Researcher: The target is methylglyoxal synthase, with this sequence: MKIALIAHDKKKDDMVSFAYAYKPIFEQHELFATGTTGLRVMEATGLAVTRYQSGPLGGDQEIGAMIAKNALDMVIFFRDPLTAQPHEPDVNALLRLCDVYAIPLATNMASAEMLMHALNRGDLDYRKFRK

The starting minibinder is: GRDEREFDRIVEELERMFEDPEDREEFRRLAREVRREAARNPDLMREVVRILKANLPMAEELRRPGLYEEVVEFVLSSFRKLARKLRRLSQ

A model of the two together, with the target as the first chain:
């Protein structure tokens, strides 16, 4: 399964801890991440992560492009819920595109844990036949 | 060069998504600013094109009559962010 890991700045520590806790499951799958999040996950866990480059102008739009192409099986996106980000166009676009392709999406730790257990049971295997 | 031609091609595609004349004029203004600022350095133009190439598939999938405001805000927000970052780097 192809899994994207995205975290807002205040949630990057949580993402790293999550990846460490679920390393035995993550090892069995292809991981994609934004540059800083990916680097920190790799350094903390030794997991193989495909990182998209960060440039001086940003570097996280490539995961959105993968979602738009239905190239992912799961997205874990730890977002900061306590800012006025409900109107953030980038986040809204990402969420809607996950819905378009029925890509399982978790936006917090509790939801992500439920998705990891479902993944480990094989509950997402149906996606191999619906692409 | 090649990056400038690709920039212009992507901007032309995105411009067609704007139905409201005021939104289209704002987009044109932002696109001109981004082009001008990015043209100062070939590495910056390459970075802009990379970002736009990633944004285009997202905008295309959002291009639905009921989602007009969402796609417009996605594209305008992207270009506003690019313009701000390029202004900082040009100093």
């Amino acid at each position: 399964m192809k899994i994207a890991l995205i975290a807002h700045d205040k949630k990057k520590d949580d993402m790293v801890s999550f990846a460490y806790a679920y390393k035995p499951i993550f090892e069995q799958h292809e991981l994609f991440a934004t540059g800083t999040t990916g680097l920190r996950v790799m350094e903390a866990t030794g997991l193989a992560v495909t990182r998209y480059q960060s440039g001086p102008l940003g570097g996280d739009q490539e995961i959105g492009a993968m979602i738009a192409k239905n190239a992912l099986d799961m997205v874990i996106f730890f977002r900061d819920p306590l800012t006025a980000q409900p109107h953030e166009p980038d986040v809204n676009a990402l969420l809607r595109l996950c819905d378009v392709y029925a890509i399982p999406l978790a936006t917090n730790m509790a939801s992500a844990e439920m998705l990891m257990h479902a993944l480990n049971r094989g509950d997402l295997d149906y996606r191999k036949f619906r692409k | 060069g090649r990056d400038e031609r690709e920039f212009d091609r992507i901007v032309e595609e995105l411009e067609r998504m704007f139905e409201d004349p005021e939104d289209r004029e704002e987009f044109r203004r932002l696109a001109r600013e981004v082009r001008r600022e990015a043209a100062r350095n070939p590495d910056l133009m390459r970075e802009v094109v990379r970002i736009l190439k990633a944004n285009l598939p997202m905008a295309e999938e959002l291009r639905r009559p009921g989602l007009y405001e969402e796609v417009v805000e996605f594209v305008l927000s992207s270009f506003r962010k690019l313009a701000r970052k390029l202004r900082r780097l040009s100093q």

Modeller: All the structures and outcomes here are computed predictions, and none is a measurement.

Researcher: The first round is M58I. The binder's Met58, in helix 3, lies against the target's Gly64 and Leu97. What happens?

Modeller: The design ranks higher and becomes the template for further swaps. Ile58 keeps Gly64 and trades Leu97 for target Ala65. A compact, branched side chain may suit the helix surface that glycine and alanine leave open.

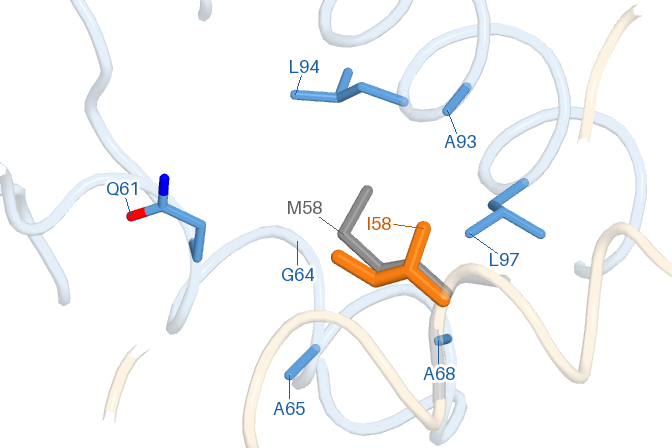
M58I near target Gly64, Ala65 and Leu97, with the old side chain gray, the new one orange and target residues blue. Each close-up shows one of several predicted models, with close polar atoms joined by dashes; some don't hold up in repeat predictions, and the text doesn't count them.

Researcher: What about R50Q, E61D and L62I? Arg50 hydrogen-bonds to the target's Gly58 backbone and forms a salt bridge with its Glu62. Glu61 touches target Ala68 and hydrogen-bonds to Tyr101, while Leu62 meets target Ala93.

Modeller: That ranks far lower, with no reliable placement on the target. Losing arginine's charge and shortening the glutamate could break both polar attachments, but the swaps can't be judged separately.

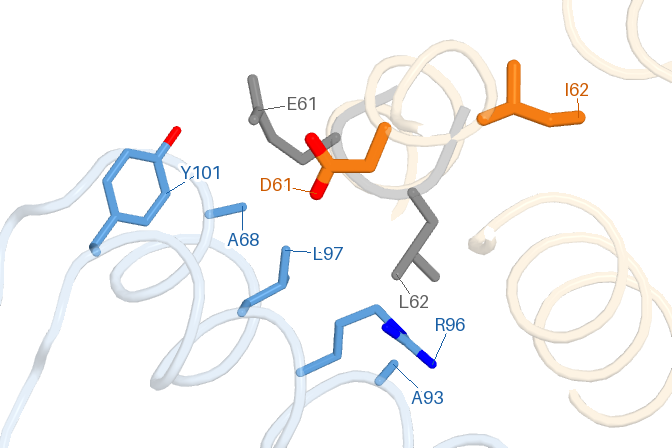
E61D and L62I overlaid on the earlier pose, near target Ala68, Ala93 and Tyr101.

Researcher: And E47Q, I58Q and F74L? On the target, Glu47 touches Pro56 and Leu57, Ile58 touches Gly64 and Ala65, and Phe74, from binder helix 4, touches Asp90 and Ala93.

Modeller: This ranks far lower too, and its position is too uncertain to read contacts. A polar residue at 58 and a smaller one at 74 may weaken the nonpolar packing of both helices.

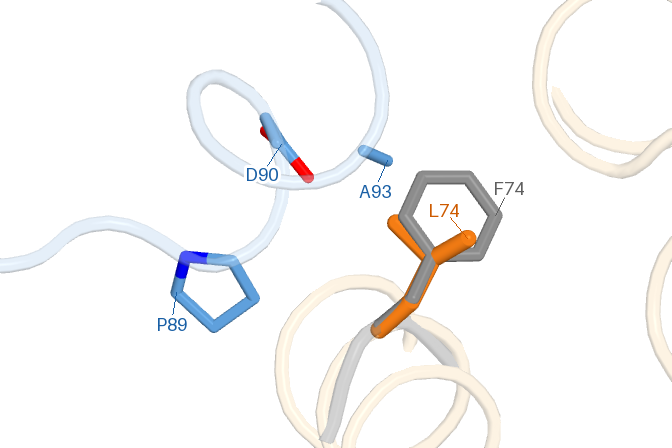
F74L overlaid on the earlier pose, near target Pro89, Asp90 and Ala93.

Researcher: Next come L67A, F74S and L86M. Leu67, in a binder loop, rests on target Arg96, Phe74 on Asp90 and Ala93, and Leu86 on Leu57.

Modeller: The variant ranks far lower and has no dependable binding arrangement. Alanine and serine remove much nonpolar bulk, which may support both the interface and the binder's fold.

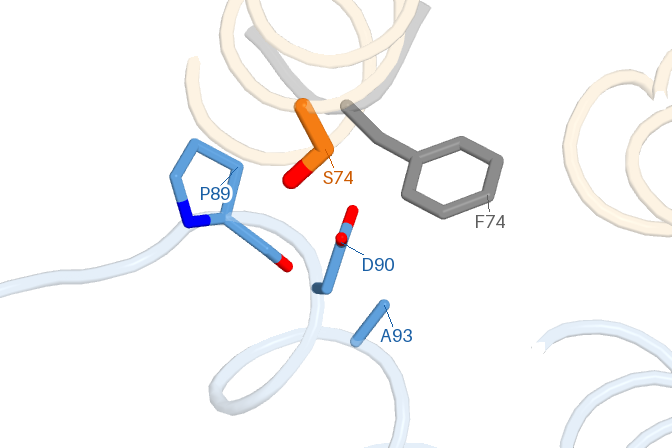
F74S overlaid on the earlier pose, near target Pro89, Asp90 and Ala93.

Researcher: How do P57I, E70Q and F74M fare? Binder Pro57 touches target Ala65 and Lys69, Glu70 forms a salt bridge with target Arg96, and Phe74 sits as before.

Modeller: They rank about level, so the template stays. Ile57 keeps proline's partners, Gln70 hardly reaches Arg96, and Met74 covers target Pro89, Asp90 and Ala93. Nearby contacts shift, including a new hydrogen bond from binder Asn55 to target Gln61. Neither the aromatic ring nor that salt bridge seems essential in this combination, though gains could mask losses.

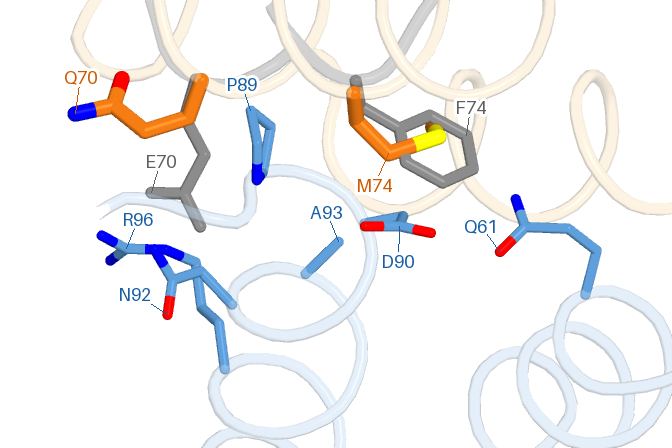
F74M and E70Q near target Pro89, Asp90, Ala93 and Arg96.

Researcher: Then P57H, I58W and K85S? Pro57 and Ile58 lie along target Gly64, Ala65 and Lys69, and Lys85 touches target Leu57 and hydrogen-bonds to its backbone.

Modeller: Together they rank far lower, without a trustworthy pose. Tryptophan may be too large for the spot isoleucine fills, although either other swap could contribute.

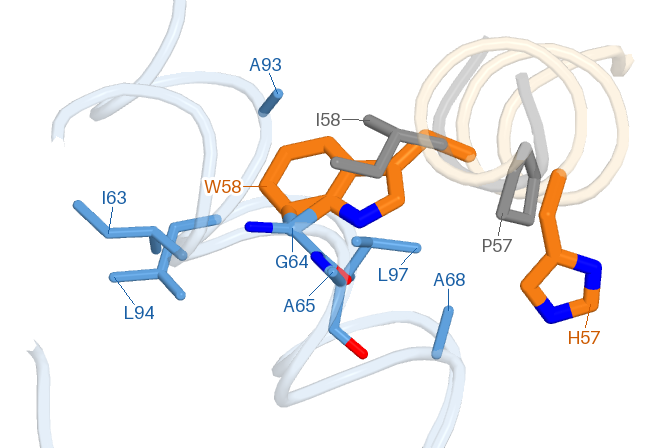
I58W and P57H near target Gly64, Ala65, Ala68 and Leu97.

Researcher: What does E73Y do alone? Glu73, in helix 4, leans on target Pro89.

Modeller: It ranks lower. Tyr73 still meets Pro89, while binder Ile51 loses contact with target Gln61. Aromatic rings often stack well on proline, but no benefit shows here.

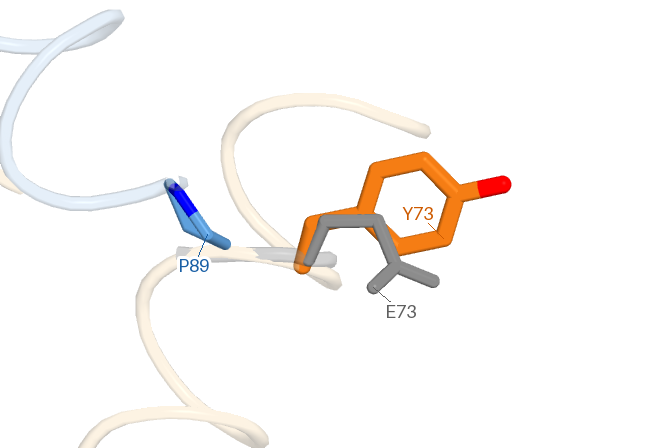
E73Y beside target Pro89.

Researcher: And E73H, replacing the same glutamate against Pro89?

Modeller: Histidine also ranks lower. It keeps that contact and nothing else shifts, so the contacts don't explain the drop. Perhaps a ring fits this helix position poorly.

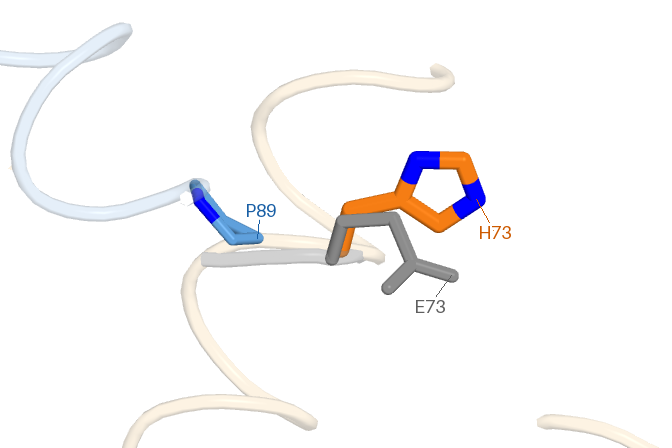
E73H beside target Pro89.

Researcher: What about E47Q by itself? Glu47 sits against target Pro56 and Leu57.

Modeller: The ranking is essentially unchanged, and the swap isn't kept. Gln47 touches only Pro56, and binder Arg50 loses its hydrogen bond to the target's Gly58 backbone. The charge at 47 appears dispensable, which points to I58Q, F74L or the combination as the trouble in the third round.

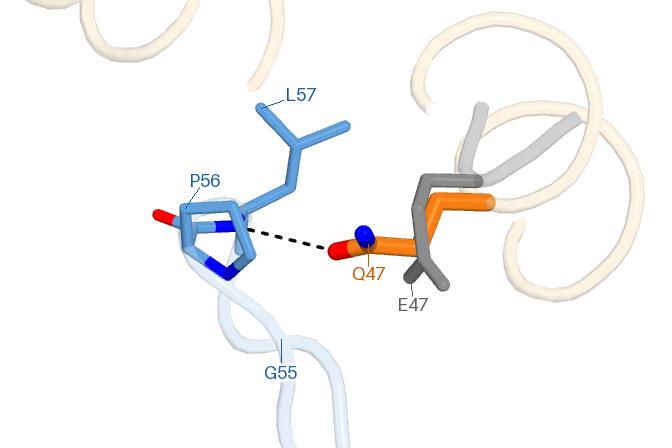
E47Q near target Gly55, Pro56 and Leu57.

Researcher: Now L44F, P57V and E61M. Leu44 only grazes target Leu57, Pro57 meets target Ala65 and Lys69, and Glu61 has its Ala68 contact and Tyr101 hydrogen bond.

Modeller: This ranks alongside the template, which stays. Phe44 remains marginal and Val57 keeps the same partners. Met61 lies against target Ala68, Leu97, Val100 and Tyr101, so broader nonpolar packing may make up for the lost hydrogen bond.

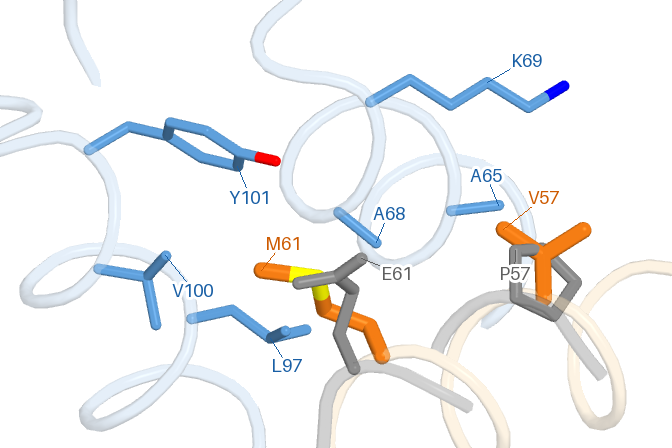
E61M and P57V near target Ala65, Ala68, Lys69, Leu97, Val100 and Tyr101.

Researcher: What happens with R50Y? Arg50 holds the target's Gly58 backbone and pairs with its Glu62.

Modeller: It ranks about the same and isn't carried forward. Tyr50 rests on Glu62 and hydrogen-bonds to it. Binder Glu47 gains a hydrogen bond to the target's Leu57 backbone, while binder Ala54 loses Glu62. These exchanges plausibly balance out.

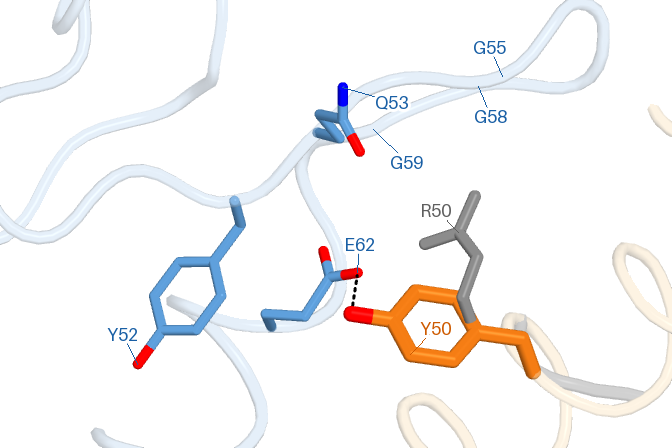
R50Y near target Gln53, Gly58 and Glu62.

Researcher: And E47Q, I51T and P57E? Glu47 touches target Pro56 and Leu57, Ile51 touches target Leu57 and Gln61, and Pro57 touches target Ala65 and Lys69.

Modeller: This set ranks far higher and becomes the template. Gln47 lies against target Gln53 and hydrogen-bonds to it through its own backbone. Thr51 hydrogen-bonds to Gln53 and the Leu57 backbone, and Glu57 keeps Ala65 while forming a salt bridge with Lys69. Binder Arg50 and Lys85 give up their hydrogen bonds to the target backbone, and Leu86 leaves Leu57.

The new polar pairings at separate points on helix 3 probably outweigh those losses. E47Q alone changes little, but no round isolates I51T or P57E, so the credit belongs to the set.

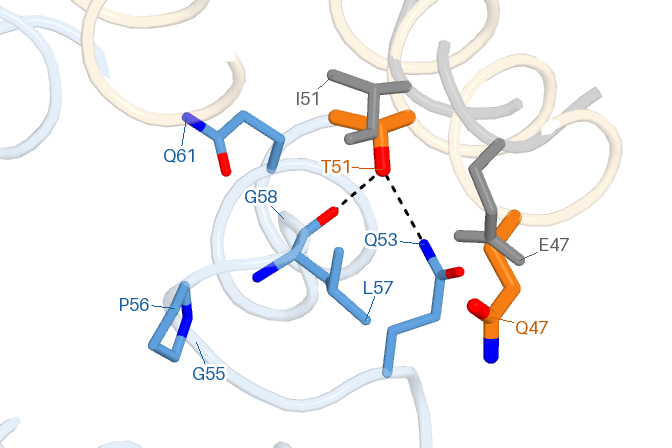
I51T and E47Q near target Gln53, Pro56, Leu57 and Gln61.

Researcher: What does E57D do? Binder Glu57 now has that Ala65 contact and Lys69 salt bridge.

Modeller: The rank hardly moves, and glutamate stays. Asp57 keeps both interactions, suggesting that the flexible lysine accommodates either length of acid.

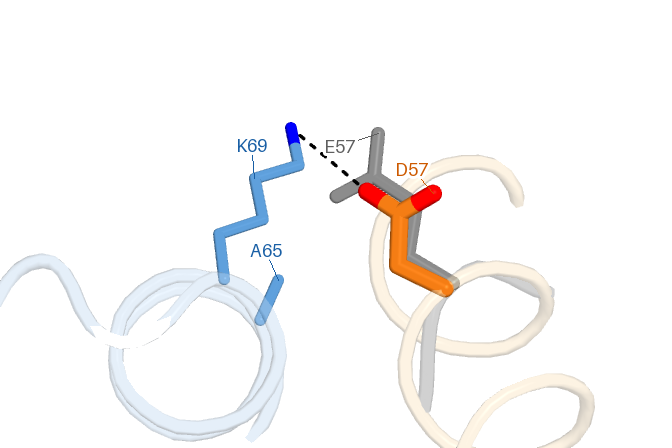
E57D near target Ala65 and Lys69.

Researcher: How about L62V, L82Y and R84F? Binder Leu62 now touches target Ala93, Arg96 and Leu97, Leu82 meets target Leu57, and Arg84 has no consistent partner on the target.

Modeller: The result ranks far lower, and no convincing complex emerges. Valine may fall short of leucine's patch, and tyrosine may crowd Leu57, but an effect of R84F can't be excluded.

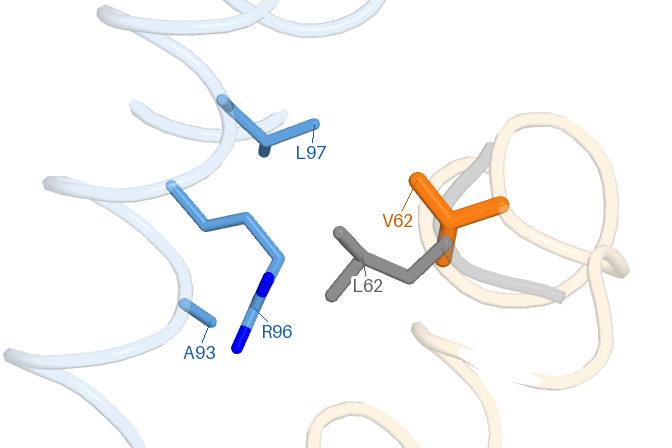
L62V overlaid on the earlier pose, near target Ala93, Arg96 and Leu97.

Researcher: And L82Q alone, changing that helix 4 leucine against target Leu57?

Modeller: It ranks far lower. Gln82 scarcely meets Leu57. Binder Lys81 loses target Pro56 and its salt bridge with Asp60, and Phe74 loses target Gln61, though Lys85 gains a hydrogen bond to the Pro56 backbone. The leucine pair probably forms a hydrophobic anchor that positions this stretch of helix.

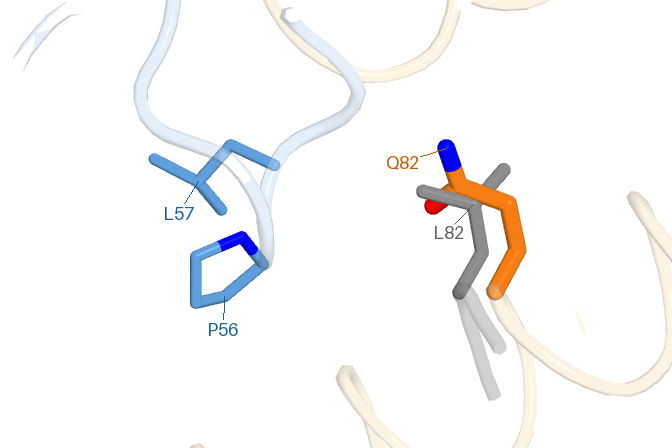
L82Q near target Pro56 and Leu57.

Researcher: What about E73L, where glutamate still touches target Pro89?

Modeller: Leucine ranks level with glutamate and isn't adopted. It keeps the Pro89 contact. That suggests the earlier drops reflect ring shape more than lost charge, although the template has since changed.

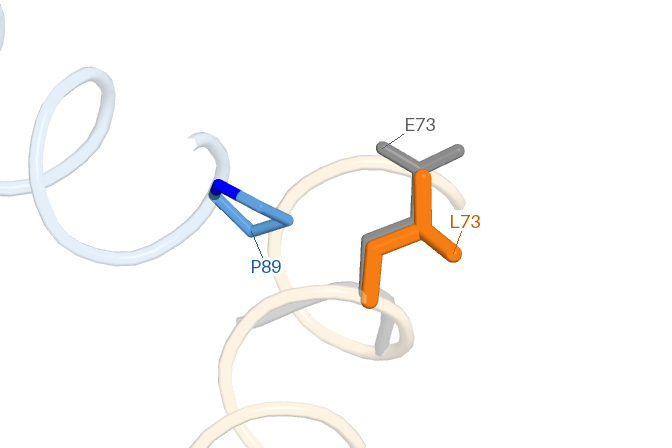
E73L beside target Pro89.

Researcher: And R50Y on this template? Arg50 now lies against target Gln53 and keeps its salt bridge with Glu62.

Modeller: Here it ranks far lower. Tyr50 touches both residues, but has neither the salt bridge nor its earlier hydrogen bond. Despite some added packing elsewhere, binder Gln47 loses its hydrogen bond to Gln53, Thr51 loses its bond to the target's Leu57 backbone, and Ile58 loses target Leu97. The ring seems to disturb a polar network that the earlier template lacks, which would explain why the same swap is tolerated there.

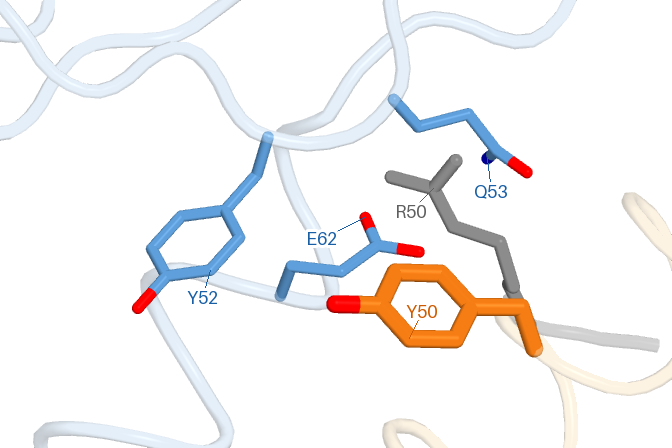
R50Y near target Tyr52, Gln53 and Glu62.

Researcher: Which design comes out best overall?

Modeller: The one carrying M58I, E47Q, I51T and P57E. It ranks far higher than the start, and its interface is predicted with confidence. Its sequence is: GRDEREFDRIVEELERMFEDPEDREEFRRLAREVRREAARNPDLMRQVVRTLKANLEIAEELRRPGLYEEVVEFVLSSFRKLARKLRRLSQ

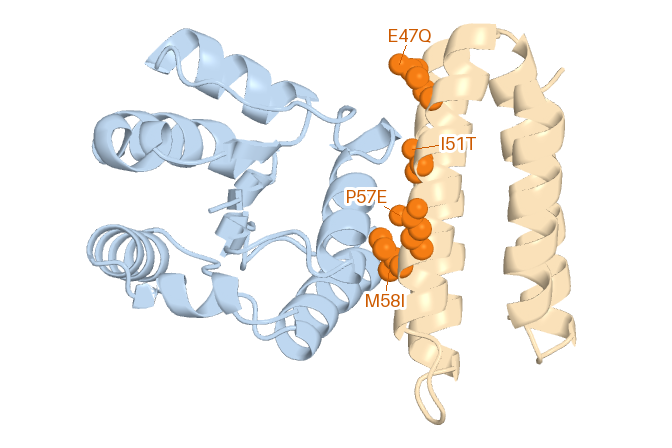
The whole final complex, with the target pale blue, the binder pale orange and the side chains that differ from the start as orange spheres.

Researcher: So what does this target want from a binder?

Modeller: The predictions favor two helices that combine well-fitted nonpolar side chains with matched polar ones. On helix 3, they favor isoleucine at 58 against target Gly64 and Ala65. They also favor, as a set, Gln47 and Thr51 hydrogen-bonding around target Gln53 and Leu57, and an acid of either length at 57 facing target Lys69. With that set, position 50 does much better as arginine, paired with target Glu62, than as tyrosine.

On helix 4, the clearest preference is leucine at 82 against target Leu57. Binder Leu62 and Phe74 cover the surface around target Ala93 and look worth keeping, though that evidence comes from combined swaps, as does the tolerance for methionine at 61 or 74. Binder Lys81 pairs with target Asp60 and Asp90 in the model, but no swap tests it.

The predictions argue against glutamine at 82 and aromatic rings at 73, where glutamate or leucine serves. Less certainly, they disfavor polar or very bulky residues at 58 and smaller ones at 62 and 74. They also favor rechecking a tolerated swap whenever its neighbors change.